Our target is the asymmetrical bis(5'-nucleosyl)-tetraphosphatase from Phycisphaeraceae, possibly one domain of it. Enzymes of this family split the signaling nucleotide Ap4A.

Here is the target chain: MDRDHSCGVIPVFIEPGEPRRYLLVQHNAGHWGFPKGHPERGESSLETAIRELHEETGLTSDRIISDHPFSERYVFRKGSGRVVDKSVTYFIGFMDTLDVAYQDDELQDAQWGDLEATLGRMSFEEGRKLLMEVHAFLDRDASR

The binder is a nanobody, and this is where it starts: EVQLVESGGGLVQAGGSLRLSCVASGITEDLETMAWYRQPPGNERDWVATIDGPRTAYADSVKGRFTVSRDNAKNTLYLQMNSLEPEDTATYYCWDDDRDIWGQGTLVTVSS

Predicted structure:
């Protein structure tokens, strides 16, 4: 069994009196999801997620929820017969700005949206399920 | 050396169907993430569909009409195009994300 692990940040923007907004990126393969990538040697999952957020979107945050990661995972069989266990670990990150400076060689586009718009734009069901878990988590803390 | 070769393009009337194929050769590792793009005459390439492991995704303009699939035993990516419209006229390209390589394209012309 082969393992394929990536890490990312779920970028969230909160403004008083407005719905939460989430950032999606369009990867060069065309699909929409949260910014993510593979660890470099010696990186933790959190370090990877923070680096990939900055490389892909120009965003940084000092308000990342590091003690409650979220994950999406699926398993599939390649044509060679090898089984791949693919997973992504995500951390919620609160952004101070909506300004995205994405790299053309990394991404095709980036768009902020409220929950409904973000669910509609996401390309894969695993990501939509993950976003619903994030939404529920943030709603439990909505008095914050 | 990995090469991608598209085929199956041609002239079809609006409302018709075509199935495109993309055969990958020289593969030493399995294909994982692949995509179809298209370039309408005089325009830039636009994303059409992606297959990523078992998962598929589509541009809004083709959802419900196009289906991407893969035959791993043949190292072949397919695009089934139904309910074709004149706006689907383009050169269709296969793309392998892992190796950042393109096929040479296959022309689809949809007449009214």
């Amino acid at each position: 069994m082969d393992r394929d692990h990536s890490c990312g940040v779920i970028p969230v923007f909160i403004e008083p009196g407005e719905p939460r907004r989430y950032l999606l990126v369009q990867h060069n393969a065309g699909h929409w999801g949260f910014p993510k990538g593979h660890p470099e040697r010696g990186e933790s999952s959190l370090e990877t997620a923070i680096r990939e957020l900055h490389e892909e979107t120009g965003l940084t945050s000092d308000r990342i929820i590091s003690d409650h990661p979220f994950s999406e995972r699926y398993v599939f069989r390649k044509g060679s017969g090898r089984v791949v266990d693919k997973s992504v670990t995500y951390f919620i990150g609160f952004m101070d700005t909506l300004d995205v400076a994405y790299q053309d060689d990394e991404l095709q586009d980036a768009q902020w949206g409220d929950l409904e718009a973000t669910l509609g734009r996401m390309s894969f069901e695993e990501g939509r399920k993950l976003l619903m878990e994030v939404h529920a988590f943030l709603d439990r803390d909505a008095s914050r | 050396e990995v090469q991608l070769v598209e085929s199956g393009g041609g002239l079809v009337q609006a409302g018709g169907s075509l199935r495109l194929s993309c055969v990958a050769s020289g593969i030493t590792e399995d294909l994982e993430t692949m995509a179809w793009y298209r370039q309408p005459p005089g325009n830039e390439r636009d994303w059409v569909a992606t297959i990523d492991g078992p998962r598929t995704a589509y541009a809004d303009s083709v959802k419900g009409r196009f289906t991407v699939s893969r035959d791993n035993a043949k190292n072949t990516l397919y695009l089934q195009m139904n309910s074709l419209e004149p706006e689907d006229t383009a050169t269709y390209y296969c793309w392998d994300d892992d190796r950042d390589i393109w096929g040479q394209g296959t022309l689809v012309t949809v007449s009214s």

Numbering simply runs along each chain, not by an antibody scheme. Take every statement about binding here as a forecast: the structures are computed, and so are the outcomes, with nothing measured.

Now the site. The target offers a loop at N28 and A29 running into a strand at G30 and H31. Beside it lie the aromatic residues Y74, F76 and F124. Charge surrounds them: basic K78, R82 and K86, and acidic E72 and E126. In the starting model, the nanobody's CDR2 covers the aromatic patch, CDR1 faces the lysines, and CDR3 rests on the N28-A29 loop.

Trial 1 is T50V + P54Y + R55L, all in CDR2. In the starting design, T50 hydrogen-bonds to the backbone of the target's A29, P54 lies against Y74 and F76, and R55 forms salt bridges with E72 and E126. The combination is predicted to impair binding severely, so the start remains the current lead. The model no longer places the nanobody with confidence, so there are no new contacts to read. Losing R55's positive charge opposite two acids may contribute, but the three changes can't be separated.

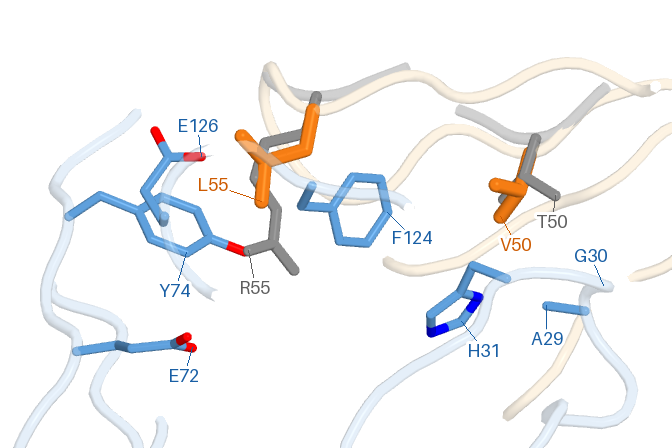
Close-up of R55L and T50V, old side chains gray, new ones orange, and target residues including A29, E72 and E126 in blue. Dashes in these pictures mark polar contacts in a single prediction; only those that persist from model to model count as bonds in the text.

Trial 2 is D52T + P54M + D97Y. D52, in CDR2, hydrogen-bonds to the target's Y74, pairs with K86 and touches F124. P54 covers Y74 and F76, while D97, in CDR3, rests on A29. Together these changes are computed to be unfavorable, and the current lead holds. T52 keeps only F124, M54 keeps only F76, and Y97 reaches both N28 and A29. A likely factor is that threonine has no charge to offer K86, though the other two changes may matter as well.

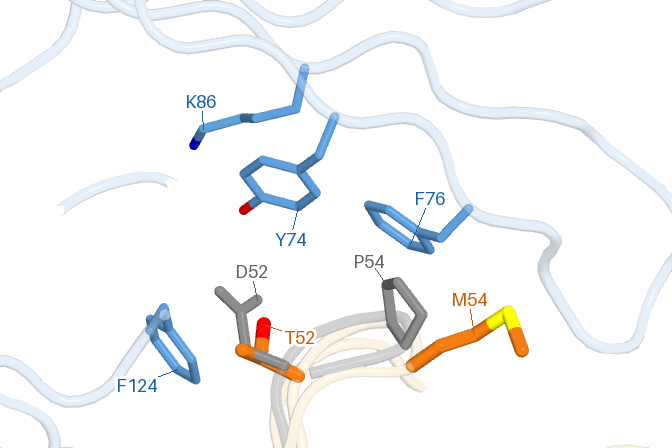
Close-up of D52T and P54M, with the target's Y74, F76, K86 and F124.

Trial 3 is E32F + T56V + D97N. E32, in CDR1, forms a salt bridge with the target's K86 but also sits near D4, which carries the same charge. T56, in CDR2, only grazes S123 and F124, and D97 touches A29. The trio is predicted to diminish binding, so we keep the current lead. F32 now meets F76, V56 and N97 touch what their predecessors touched, and D52 loses its own salt bridge with K86. Removing E32's negative charge near that lysine may hurt, but this trial can't prove it.

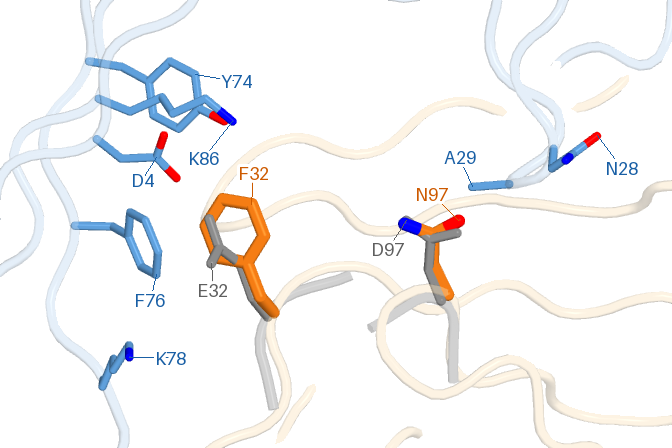
Close-up of E32F and D97N, with target residues including A29, F76 and K86.

Trial 4 isolates one position: E32D. The glutamate is the same one, paired with the target's K86 and close to D4. This change is predicted to leave binding about the same, so the current lead is not replaced. D32 remains near D4 but loses the salt bridge, and D97 loses its contact with A29. The shorter side chain probably falls short of K86, and the model seems to tolerate that as long as the charge stays negative.

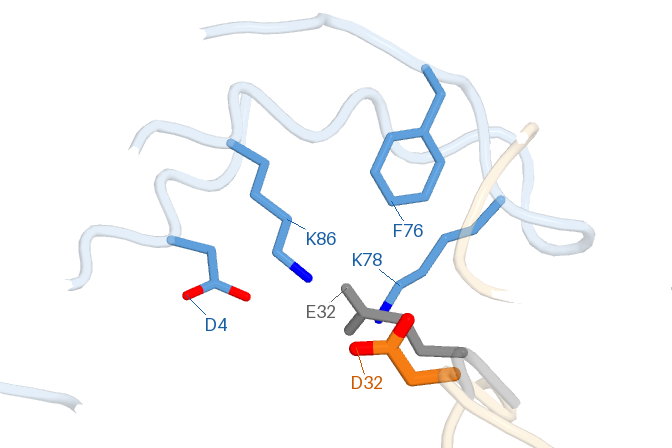
Close-up of E32D, with the target's D4, F76, K78 and K86.

Trial 5 is also a single change, D52E, in the middle of CDR2. D52 hydrogen-bonds to the target's Y74, pairs with K86 and touches F124. Lengthening this acid is predicted to improve binding, and the design carrying E52 becomes the current lead. E52 keeps the salt bridge with K86, while the listed contacts with Y74 and F124 disappear. The contact list therefore doesn't explain the gain; perhaps the longer side chain simply holds the same charge in a more comfortable place.

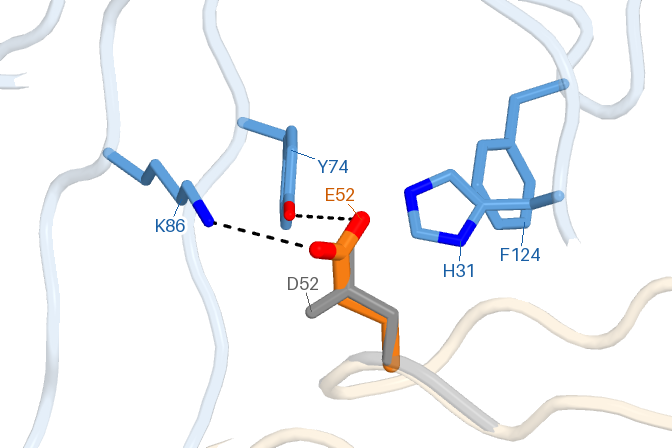
Close-up of D52E, with the target's H31, Y74, K86 and F124.

Trial 6 is T50N + W95Y. In the current lead, T50 hydrogen-bonds to the backbone of the target's A29, and W95, in CDR3, does the same to N28 while lying against it. The pair is predicted to impair binding, and E52's design stays in front. N50 keeps the A29 contacts and adds a hydrogen bond to H31. Y95 still touches N28 but loses its hydrogen bond, and W47 loses contact with H31. Those contacts don't settle which change is responsible.

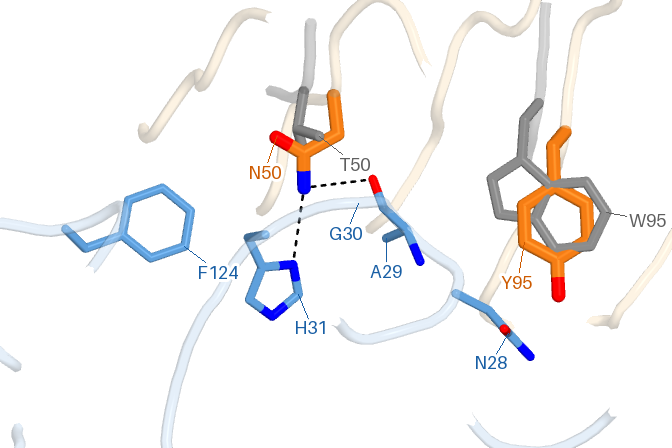
Close-up of T50N and W95Y, with target residues including N28, A29 and H31.

Trial 7 is D30S, in CDR1. D30 lies against the target's K78 and hydrogen-bonds to S80. The swap is computed to be neutral, or close to it, so the current lead stands. S30 still touches K78 but gives up the S80 bond. Elsewhere, E52 gains contact with Y74, while T50 and N72 lose contact with A29 and G79. The acid here seems dispensable in the model.

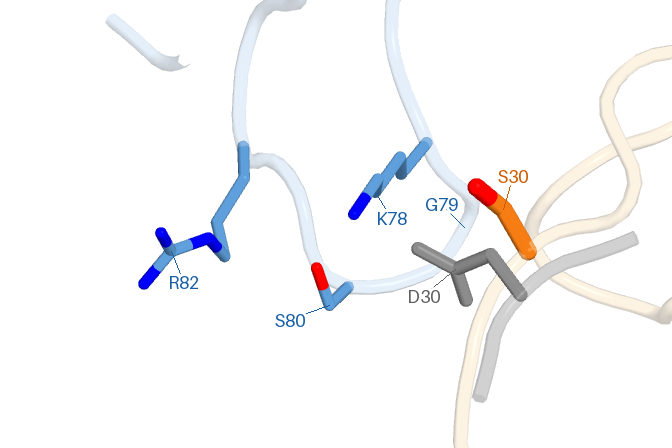
Close-up of D30S, with the target's K78, G79, S80 and R82.

Trial 8 is E32L + P54D + D97E. E32 touches the target's F76 and pairs with K86, P54 covers Y74 and F76, and D97 hydrogen-bonds to the backbone of A29. The combination is predicted to diminish binding, leaving the current lead in place. L32 keeps only F76, D54 just grazes F76, and E97 has little left of A29; A35 also loses A29. One plausible cost is swapping a nonpolar proline for a charged side chain beside aromatic rings, but the changes came together.

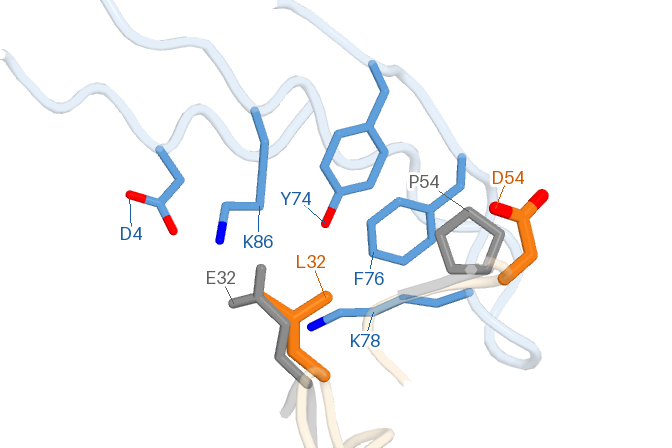
Close-up of E32L and P54D, with target residues including Y74, F76 and K86.

Trial 9 is A57S alone, late in CDR2, where A57 sits against the target's S123 and F124. This small change is computed to be unfavorable, so alanine remains. S57 actually gains a hydrogen bond to S123 and keeps F124. E32 picks up a salt bridge with K78 but loses F76, and W47 loses H31. Perhaps a polar group sits poorly beside F124; the added hydrogen bond evidently doesn't compensate in the model.

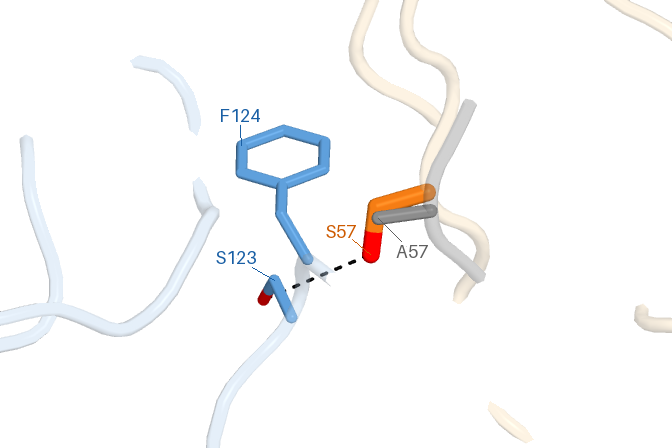
Close-up of A57S, with the target's S123 and F124.

Trial 10 is E52F + P54G. E52 holds the salt bridge with the target's K86, and P54 covers Y74 and F76. The pair is predicted to impair binding badly, and the current lead is unchanged. F52 gathers contacts with H31, Y74 and F124, yet G54 only skims F76; A35 and Y37 lose A29 and Q108. Aromatic contact at position 52 apparently doesn't make up for the lost charge, the lost proline, or both.

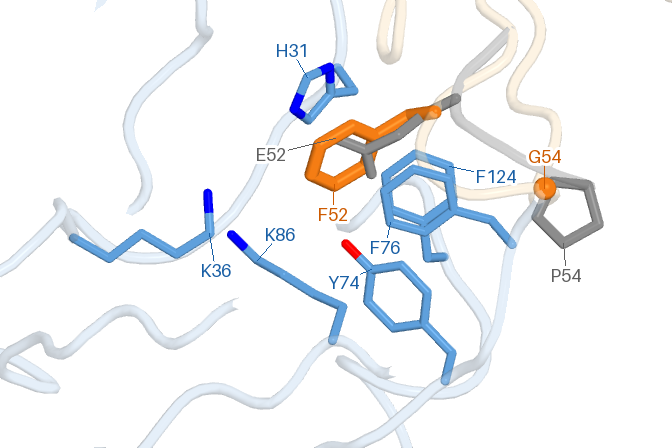
Close-up of E52F and P54G, with target residues including Y74, F76, K86 and F124.

Trial 11 is G53P + A57H. G53, in CDR2, makes only slight contact with the target's F76, while A57 touches S123 and F124. Together they are computed to be strongly unfavorable, so neither is adopted. The nanobody again has no reliable placement, and new contacts can't be read. Proline's rigidity or histidine's bulk could each disturb the loop; the trial doesn't tell us which.

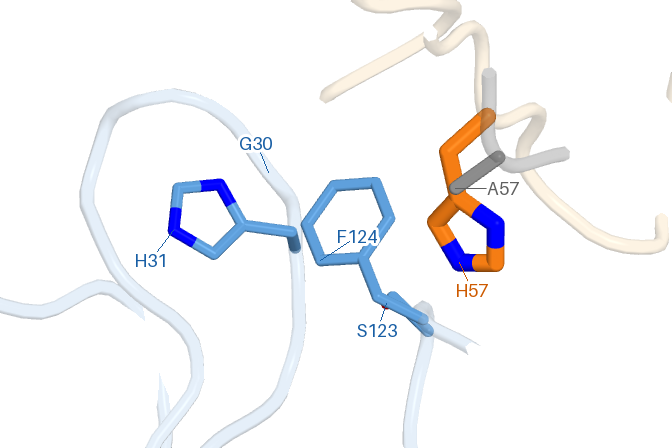
Close-up of A57H, with the target's G30, H31, S123 and F124.

Trial 12 returns to CDR1 with D30E. D30 touches the target's K78 and hydrogen-bonds to S80. The longer acid is predicted to make almost no difference to binding, so D30 stays in the current lead. E30 keeps K78 and exchanges the S80 bond for one to the backbone of G79. With serine also tolerated, this position looks permissive.

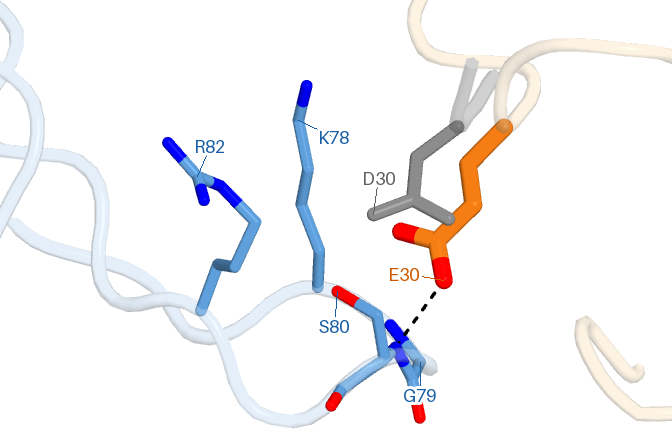
Close-up of D30E, with the target's K78, G79, S80 and R82.

Trial 13 is T33L + A57S. T33, in CDR1, has only faint contact with the target's A29; A57 rests on S123 and F124. The pair is predicted to impair binding, and the current lead survives. L33 gains A29 and H31, and S57 bonds to S123 while keeping F124. However, A35, Y37 and W47 lose contacts with A29, Q108 and H31. Since A57S is also unfavorable alone, it may account for much of this loss, so leucine isn't clearly at fault.

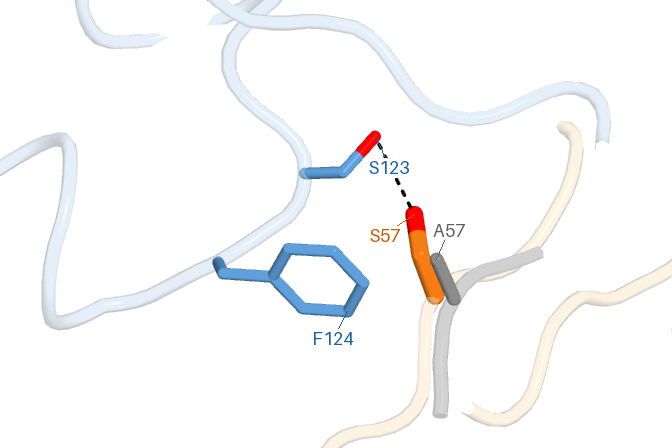
Close-up of A57S, here made alongside T33L, with the target's S123 and F124.

Trial 14 is A35R + R55H + W95F. A35, in CDR1, touches the target's A29; R55 pairs with E72 and E126; W95 hydrogen-bonds to the backbone of N28. The set is predicted to diminish binding drastically, and none of it is kept. No trustworthy pose emerges, so the contacts are unknown. A large charged arginine in place of small A35 is one plausible problem, and weakening R55's charge is another.

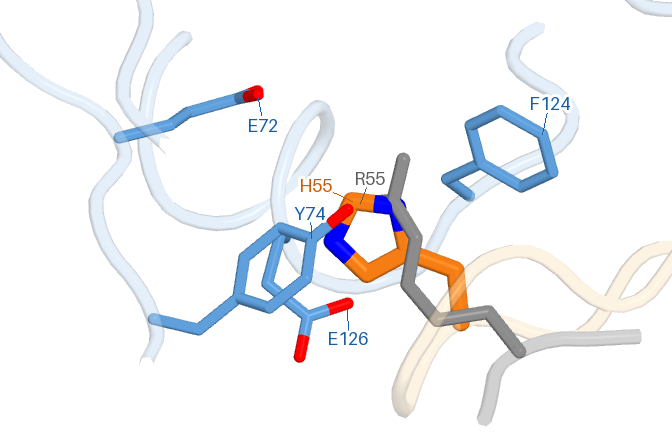
Close-up of R55H, with the target's E72, Y74, F124 and E126.

Trial 15 is E29D + A57G. E29, in CDR1, has no lasting contact with the target, and A57 touches S123 and F124. This pair is predicted to boost binding, and D29 and G57 join E52 in the current lead. D29 forms a salt bridge with R82, and its backbone hydrogen-bonds to K78. G57 only brushes S123 and F124. E32 gains a hydrogen bond to Y74 and R70 reaches F76, while D30 loses K78 and S80 and T50 loses contact with A29. The new charge pair with R82 may help, but glycine could share the credit.

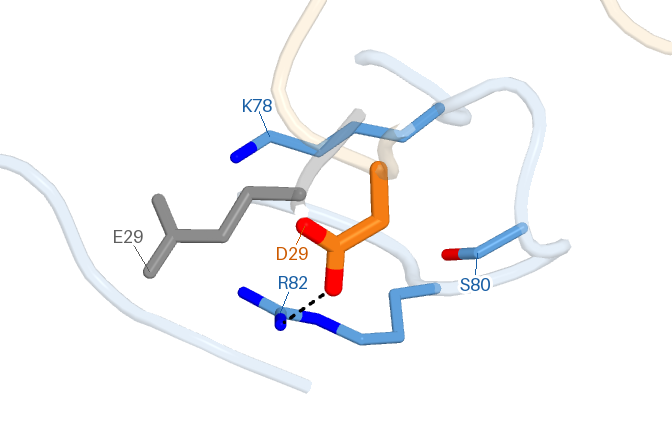
Close-up of E29D, with the target's K78, S80 and R82.

Trial 16 is G53D + T56S, again in CDR2. G53 skims the target's Y74 and F76; T56 skims S123 and F124. The pair is computed to be unfavorable, so the current lead continues. D53 lies against F76, and S56 changes little. D30 recovers K78 and S80, but D29 loses its backbone bond to K78 and E32 loses its bond to Y74. A charged group against F76 may be a poor match, though the CDR1 shifts could matter too.

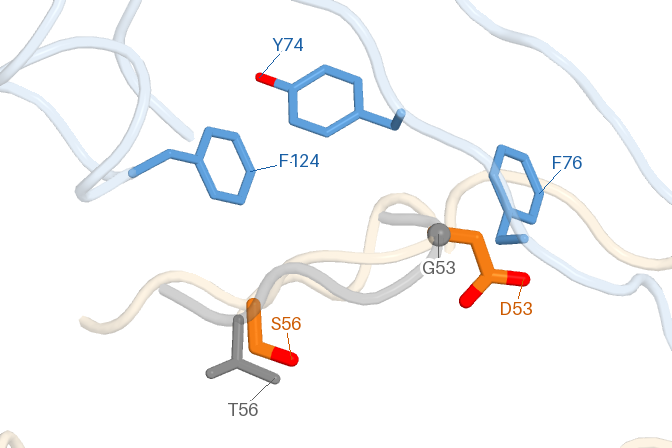
Close-up of G53D and T56S, with the target's Y74, F76 and F124.

Trial 17 is T33L + Y58G + W95F. T33 barely meets the target's A29, Y58 has no stable contact, and W95 touches N28 and A29 with a hydrogen bond to the backbone of N28. Together they are predicted to improve binding, and all three enter the lead. L33 now covers A29 and H31, F95 keeps A29 without the N28 bond, and G58 still touches nothing. E32 gains contact with Y74, D97 loses its bond to A29, and K63 ends up near R128, another positive charge. Greater nonpolar contact from L33 may help, but the three changes share the credit.

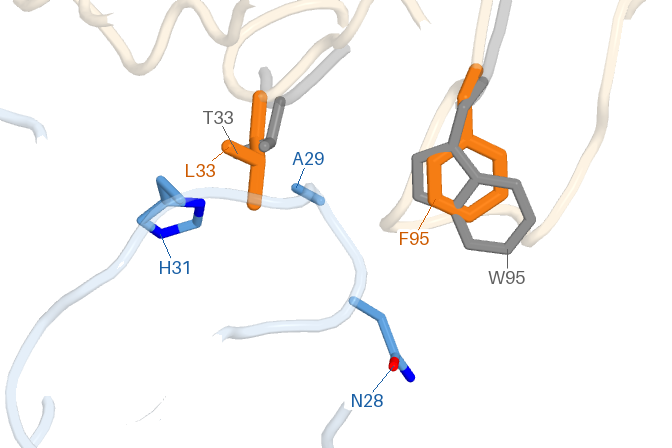
Close-up of W95F and T33L, with the target's N28, A29 and H31.

That gives the best design overall, carrying E29D, T33L, D52E, A57G, Y58G and W95F. It is predicted to bind far better than the start.

The final nanobody chain: EVQLVESGGGLVQAGGSLRLSCVASGITDDLELMAWYRQPPGNERDWVATIEGPRTGGADSVKGRFTVSRDNAKNTLYLQMNSLEPEDTATYYCFDDDRDIWGQGTLVTVSS

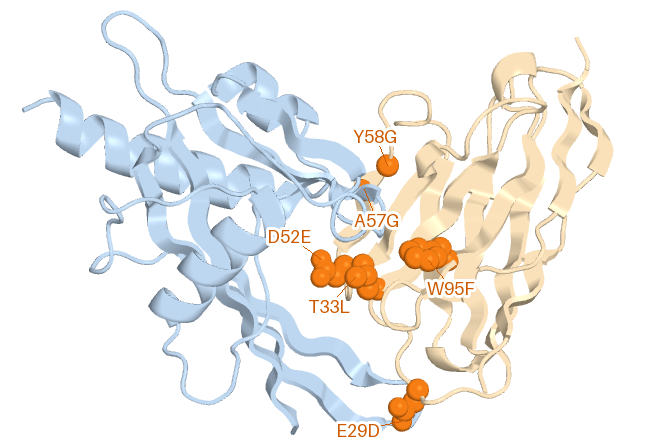
The whole final complex, target pale blue and nanobody pale orange, with side chains that differ from the start as orange spheres.

So what does this target want from a binder? The predictions favor nonpolar side chains over the A29-H31 stretch: L33, A35 and F95 all touch A29 in the final model. L33 and F95 each also appear in a losing combination, so their value depends on company. T50 is worth keeping, since its side chain bonds to A29's backbone and both sets replacing it lose.

Around the aromatic patch, they favor P54 against Y74 and R55 facing acidic E72. Every set that replaces either one loses, though never in isolation. At position 52, glutamate is the clearest single lesson: it beats aspartate alone, while threonine and phenylalanine appear only in losing sets.

Toward the basic residues, an acid at 32 looks sensible, with glutamate or aspartate tolerated and hydrophobic replacements found only in losing sets. D29 is promising opposite R82, while position 30 is flexible. D97 is best left alone for now, because its replacements have all come in losing sets.

Finally, keep the rest of CDR2 slim. Glycine at 57 belongs to a winning pair, serine there loses even alone, and histidine appears in a failing pair. Changes at G53 have fared poorly in company too. The advice is to avoid dropping the charges that face K86 and E72, and to avoid adding bulk or polarity near F124. An extra hydrogen bond, as S57 shows, is no guarantee of a better prediction.